# Side-chain swaps in a minibinder against nucleoid-associated protein IPI35_09615

The target was nucleoid-associated protein IPI35_09615 from a Deltaproteobacteria bacterium.

Target sequence: MNNLGSMMQGLQQNMMRIKAEAEAAEVEGSAGGGLVTVVATGGQQVLSVRISPAAMDDREMLEDLIVAATNNALTKGKELMAQKLSALTGGLPLPPGLL

Starting binder sequence: SRERIRNIERQIRRLYREFYALFQRAVLLADEIERLEAGSDDDGDDDDEEEIEFLKEQLKDNQKSMKDVFEKIKELEEELRRLRR

Predicted complex (target, then binder):
């Protein structure tokens, strides 16, 4: 039953898959109550920016909103791997050596 | 004693193997839940809703087992630290 080599191979494959899923997954960050939204991946790639016409009236404020929405999206992306692992374990950290 | 330390180390290794097996089961349960939730939206199959709830309860029970194993590992690691110092 407890074949260590087979178990470790399966664990590594699952961790690689979970990581790849987290890196490819899309998240949405926003600022200004939705005036600017940014879609990014868990792999820290920005995919799109959407700007409400209402945000176009003040360039300096728009620039700040873009920065805020982008950072919000990238932060959510960083958290995806931890969120997936937390959902599997009920909030436990993984022991060293699995990652 | 050195024999006590070695016994604790062996016990911790066995518990980590159990934790990893429970983690792998959690992945399988989560994958099946996700598959059924995707199919249920398309088909409206009521049997899938009951199976989804059953699997979620199994995942919750599995997480409880993982917590118990993790807590035992923590206890033994603390005892090991005390014995080594």
């Amino acid at each position: 039953m407890n074949n260590l080599g087979s178990m470790m191979q399966g664990l590594q494959q699952n961790m690689m898959r979970i990581k790849a899923e987290a890196e490819a997954a899309e998240v949405e960050g926003s600022a200004g109550g939705g005036l600017v939204t940014v879609v990014a991946t868990g792999g820290q790639q920005v995919l799109s920016v959407r700007i409400s016409p209402a945000a176009m009236d003040d360039r300096e404020m728009l620039e700040d909103l873009i920065v805020a929405a982008t950072n919000n999206a990238l932060t959510k992306g960083k958290e995806l791997m931890a969120q997936k692992l937390s959902a599997l374990t009920g909030g436990l950290p993984l022991p060293p050596g699995l990652l | 004693s050195r024999e006590r330390i070695r016994n604790i180390e062996r016990q911790i290794r066995r518990l980590y193997r159990e934790f990893y097996a429970l983690f792998q089961r959690a992945v399988l349960l989560a994958d099946e839940i996700e598959r059924l939730e995707a199919g249920s939206d398309d088909d409206g199959d009521d049997d899938d809703e009951e199976e989804i709830e059953f699997l979620k309860e199994q995942l919750k029970d599995n997480q409880k087992s993982m917590k118990d194993v993790f807590e035992k590992i923590k206890e033994l690691e603390e005892e090991l630290r005390r014995l080594r110092r």

All structures and effects on binding were computed, and none was measured in an experiment.

(1) The binder was changed by Q24E, A26G and K67E, and the prediction was a large impairment of binding. Q24 had rested against target L11 and A26 against target L88, while K67 only grazed target L92. The variant could not be placed reliably on the target. Glycine may have loosened the binder's first helix, or the added negative charge may have been unwelcome.

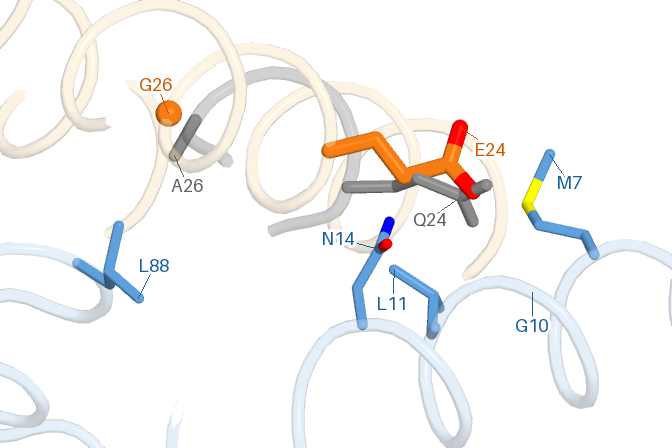
Q24E and A26G near target L11, N14 and L88, with old side chains in gray, new ones in orange and target residues in blue. Here and below, any dashes link polar atoms that lie close in one sampled model; only those that persist from model to model count as bonds in the text.

(2) The variant with F19Y, Q63L and F70S was predicted to be strongly affinity-lowering. Binder F19 and F70 had covered target loop residues L92, P93 and P95, and Q63 had hydrogen-bonded to the backbone of target A87. No dependable complex emerged. A leucine side chain cannot make that bond and serine offers little packing surface, so either could have contributed.

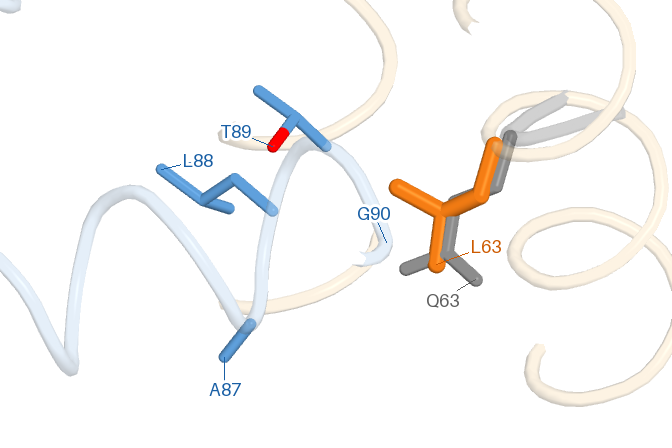
Q63L beside target A87 to G90, with the variant laid onto the earlier design's pose.

(3) With V27N and Q63L, modelled affinity was far lower than that of the current lead, still the starting design. Binder V27 had touched target N14 and L88, and the variant's position was uncertain. Putting a polar amide beside that leucine and removing the hydrogen bond from binder position 63 were both plausible costs.

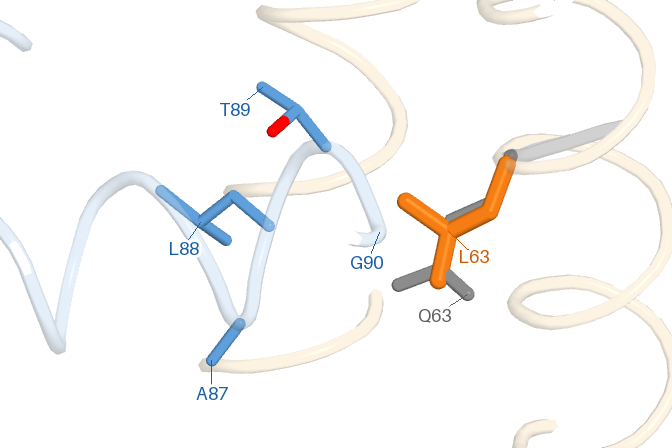
Q63L and target A87 to G90, with the variant superimposed on the earlier design's pose.

(4) Computationally, the binder carrying F19L and A26L bound much less favorably than the current lead. F19 had lain against target L92 and P95, and A26 against target L88. Leucine might have offered too little surface at the first site or too much bulk at the second, but there was no trustworthy structure to check.

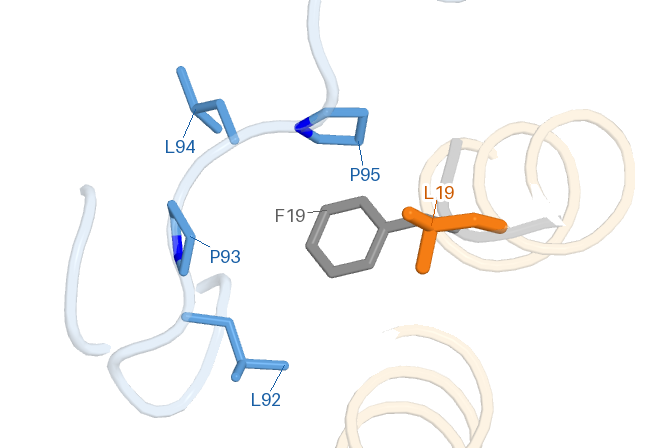
F19L beside target loop residues L92 to P95.

(5) Q24E alone on the binder: predicted binding went down against the current lead. Glutamate touched target L11 just as glutamine had, so the contacts did not explain the drop. Because the two side chains are similar in shape, the cost may have come from placing a charge next to a hydrophobic surface.

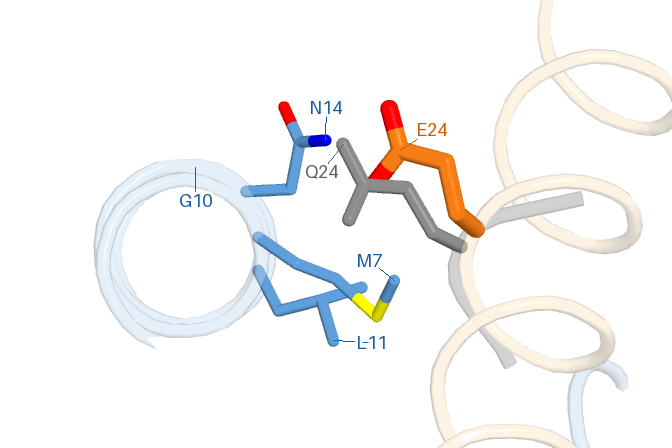
Q24E with target M7, G10, L11 and N14.

(6) Predicted binding after the binder swap D31E was greatly reduced. D31 had formed a salt bridge with target R17, and the variant had no reliable binding mode. Glutamate keeps the charge but adds a methylene group, which suggested that side-chain length mattered here.

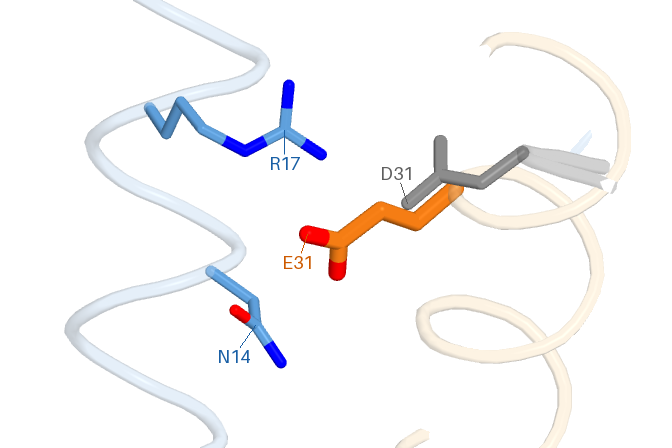
D31E with target N14 and R17.

(7) The binder was changed by R17Q, Y20R and M66I, and a large computed impairment followed. Binder R17 had contacted target L4 and M7, and M66 had met target T89. Y20 had nestled among target M7, L11, P95 and L98 while hydrogen-bonding to the backbone of P96. Arginine would seem a poor match for that nonpolar patch, although the swaps were not separated and the new complex was too uncertain to interpret.

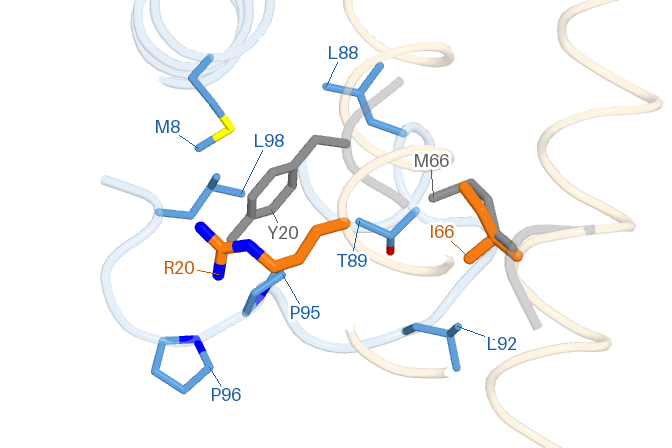
Y20R and M66I with target residues including M8, T89, P95 and L98.

(8) Variant V27I was predicted to be affinity-enhancing and became the current lead. Isoleucine kept valine's contacts with target N14 and L88 and also reached I18, so its extra carbon probably filled spare hydrophobic space. Elsewhere, binder Q24 gained a hydrogen bond to target N14, binder F23 traded target L85 for L98, and binder R17 lost target M7.

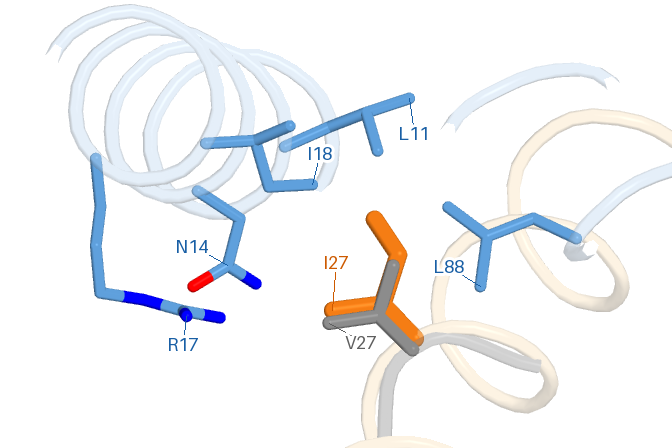
V27I among target L11, N14, R17, I18 and L88.

(9) With Y20F, I27V and N62S, modelled affinity was lower than the current lead's. Binder position 20 lost target L4 and M7 but picked up L98, and position 62 made no lasting contact in either form. Returning to valine gave up target I18. That reversal of the previous gain was a likely cause, though it was not isolated here.

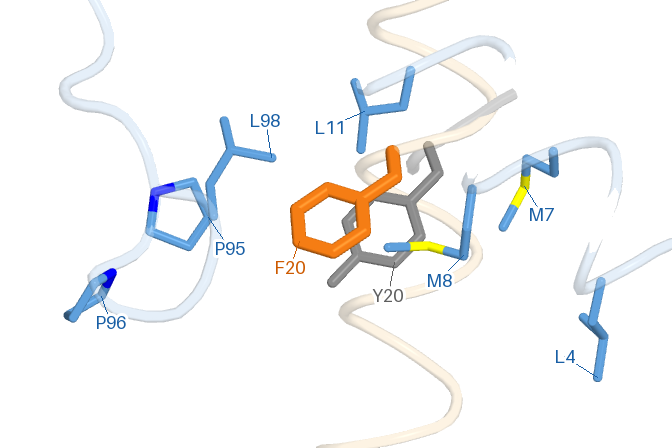
Y20F with target residues including L4, M7, M8, L11, P95 and L98.

(10) Computationally, the binder carrying F23L and F70H bound more favorably than the current lead, and both swaps were kept. F23 had contacted target L11, M15, L88, T89, L94 and L98, whereas L23 touched only L11 and L94. Binder H70 stayed against target L92 and P93, as phenylalanine had. The contacts did not account for the gain. Leucine may have fitted more easily between the target helices, or histidine may have better suited the loop.

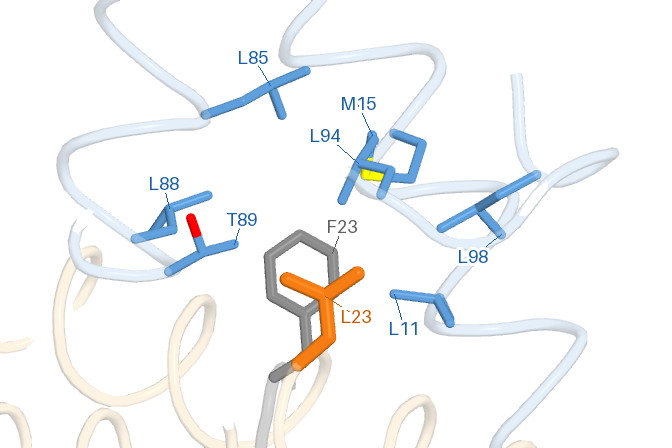
F23L among target L11, M15, L85, L88, T89, L94 and L98.

(11) R13D, A30V and Q63H on the binder: predicted binding went up, and all three entered the current lead. H63 kept glutamine's hydrogen bonds to the backbone of target A87 and L88 and added one to G90. V30 sat against target L88, which alanine had only brushed, while binder position 13 had no persistent contact before or after. Binder E34 also gained a salt bridge with target K84, L23 reached target L88, and Q24 lost target L11. A closer fit around the end of this target helix was a reasonable explanation, with no single swap identifiable as the cause.

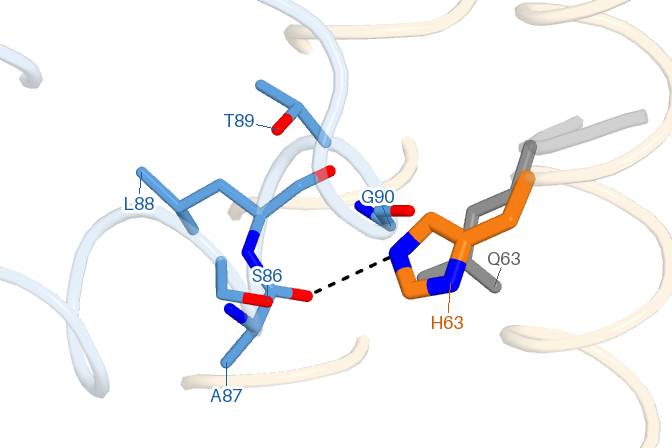
Q63H beside target S86 to G90.

(12) Predicted binding after Y20F and L76A was about unchanged, and the current lead stayed. Binder F20 held on to target M8, L11 and P95 but lost M7, and position 76 made no stable contact either way. The tyrosine hydroxyl therefore appeared dispensable in this background.

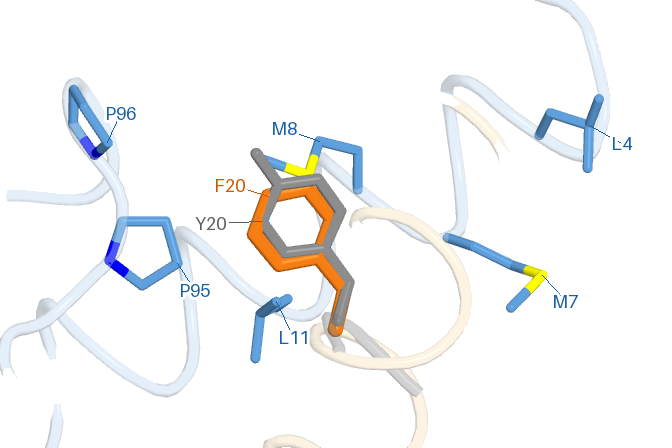
Y20F with target L4, M7, M8, L11, P95 and P96.

(13) The binder was changed by R17P, F19L and Y20F, with essentially no net effect on computed binding, so none was kept. P17 still touched target L4, and F20 retained the tyrosine's partners. L19 kept target P95 but lost L92, while binder Y16 gained target P96. Losses and gains may have offset each other. F19L, also part of variant 4, was evidently tolerated in this setting.

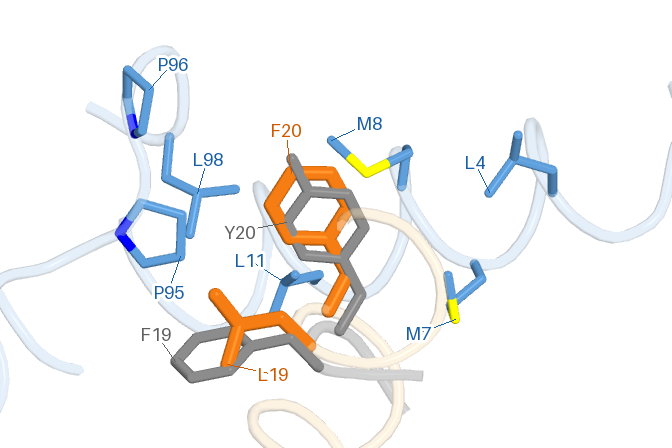
Y20F and F19L with target residues including M7, M8, L11 and P95.

(14) The variant with F19Y and D31E was predicted to be affinity-lowering. Binder Y19 stayed against target L92 and P95 and added a hydrogen bond to the backbone of P93, while E31 preserved the salt bridge with target R17. These contacts gave no reason for a decline. D31E was the likelier suspect, having been harmful alone in variant 6, but a cost from F19Y could not be excluded.

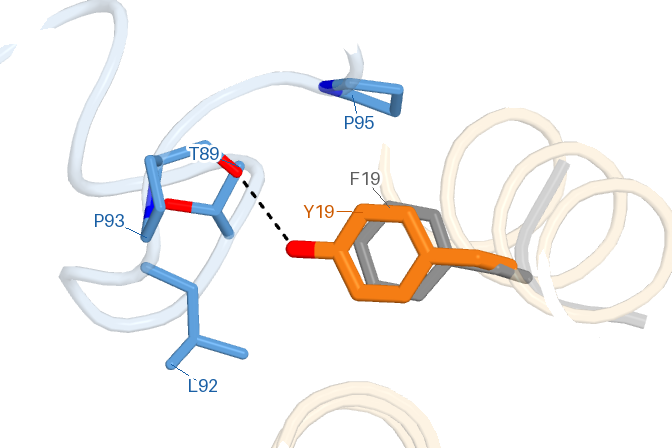
F19Y with target T89, L92, P93 and P95.

(15) With R17E and D46Q on the binder, modelled affinity was about the same as the current lead's, and neither swap was adopted. E17 touched target L4 as arginine had, and binder loop position 46 formed no lasting contact. Tolerance of the charge reversal suggested that position 17 relied little on charge, consistent with the earlier proline.

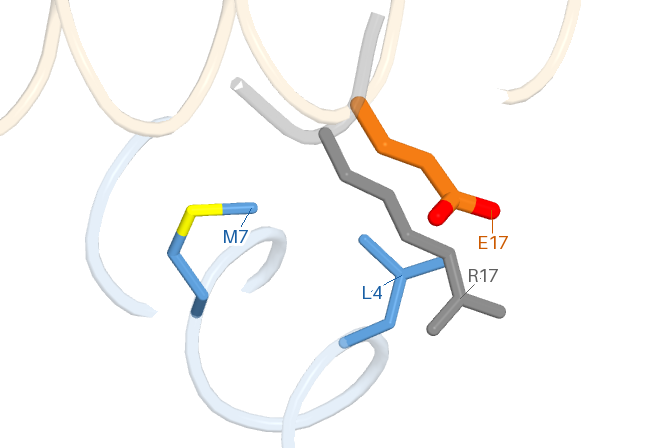
Binder R17E beside target L4 and M7.

(16) Computationally, the binder carrying M66F bound less favorably than the current lead. Phenylalanine on the second helix met target T89 as methionine had, but binder F19 lost target L92. The rigid ring may have disturbed neighboring packing that the flexible methionine allowed.

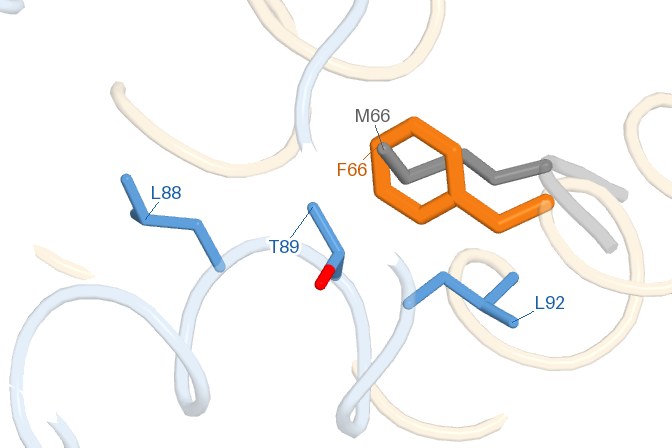
M66F with target L88, T89 and L92.

(17) L23M and E34A on the binder: predicted binding went sharply down. M23 kept target L11 but exchanged L88 for P95 and L98, and alanine abolished the salt bridge with target K84. Binder H63 gained packing against target A87 but lost its contact with T89 and its hydrogen bond to the L88 backbone. Together, the swaps seemed to loosen the hold on the target helix around L88.

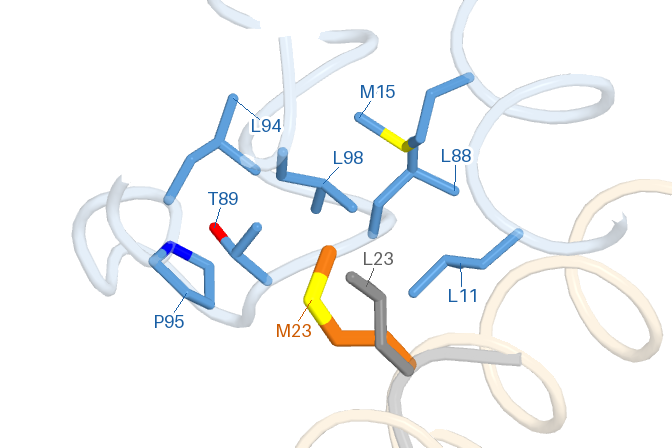
L23M with target residues including L11, L88, P95 and L98.

(18) Predicted binding after Y20K, A26V and I27F was greatly reduced. K20 brought a charge beside nonpolar target M8, L11 and P95 and lost M7. V26 pressed more closely on target L88, and F27 gained target L11 and M15 while losing I18. Despite new contacts from binder Y16 and Q24, binder R17 lost target L4, V30 lost target L88, and E34 lost its bridge to target K84. The added bulk may have displaced the first helix, and the lysine may have imposed its own cost.

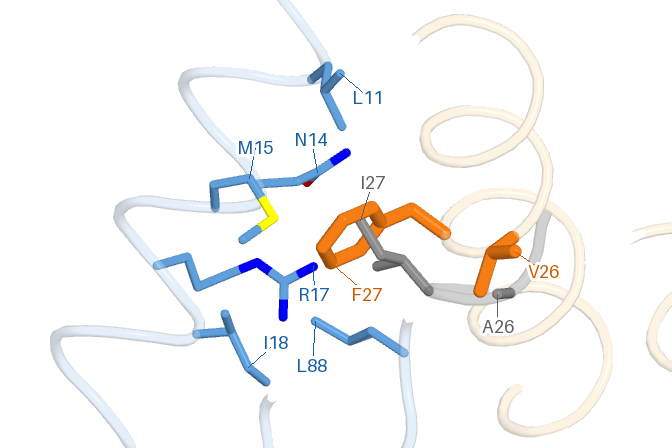
I27F and A26V among target L11, N14, M15, R17, I18 and L88.

The best design overall was variant 11, carrying R13D, F23L, V27I, A30V, Q63H and F70H. It was predicted to bind far better than the starting design, and its interface was modelled with confidence.

Final binder sequence: SRERIRNIERQIDRLYREFYALLQRAILLVDEIERLEAGSDDDGDDDDEEEIEFLKEQLKDNHKSMKDVHEKIKELEEELRRLRR

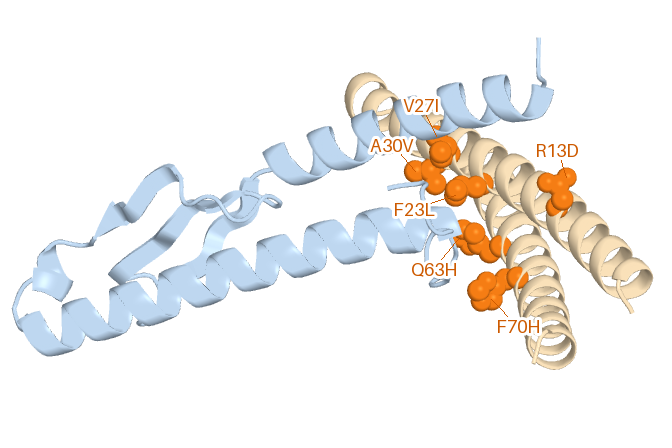
The whole final complex, with the target in pale blue, the binder in pale orange and side chains that differ from the start as orange spheres.

The predictions favored a hydrophobic face on the binder's first helix, with side chains sized to fit. This meant an aromatic ring at position 20 against target M8, L11 and P95, leucine at 23 between target L11 and L88, isoleucine at 27 reaching target I18, and valine at 30 against target L88. Of the adopted swaps, only V27I was tested alone. Polar contacts bordered this face: neutral Q24 with target N14, the short acid D31 with target R17, and E34 with target K84. Binder position 17 was permissive.

On the second helix, the models favored H63 hydrogen-bonding to the target backbone at A87, L88 and G90, with flexible M66 against target T89. H70, together with Y16 and F19 from the first helix, covered the target's proline-rich loop. The clearest swaps to avoid were Q24E, D31E and M66F, each predicted to weaken binding alone. Combined swaps also argued, less directly, against a positive charge at binder position 20, asparagine or phenylalanine at 27, leucine at 63, and removing the acid at 34.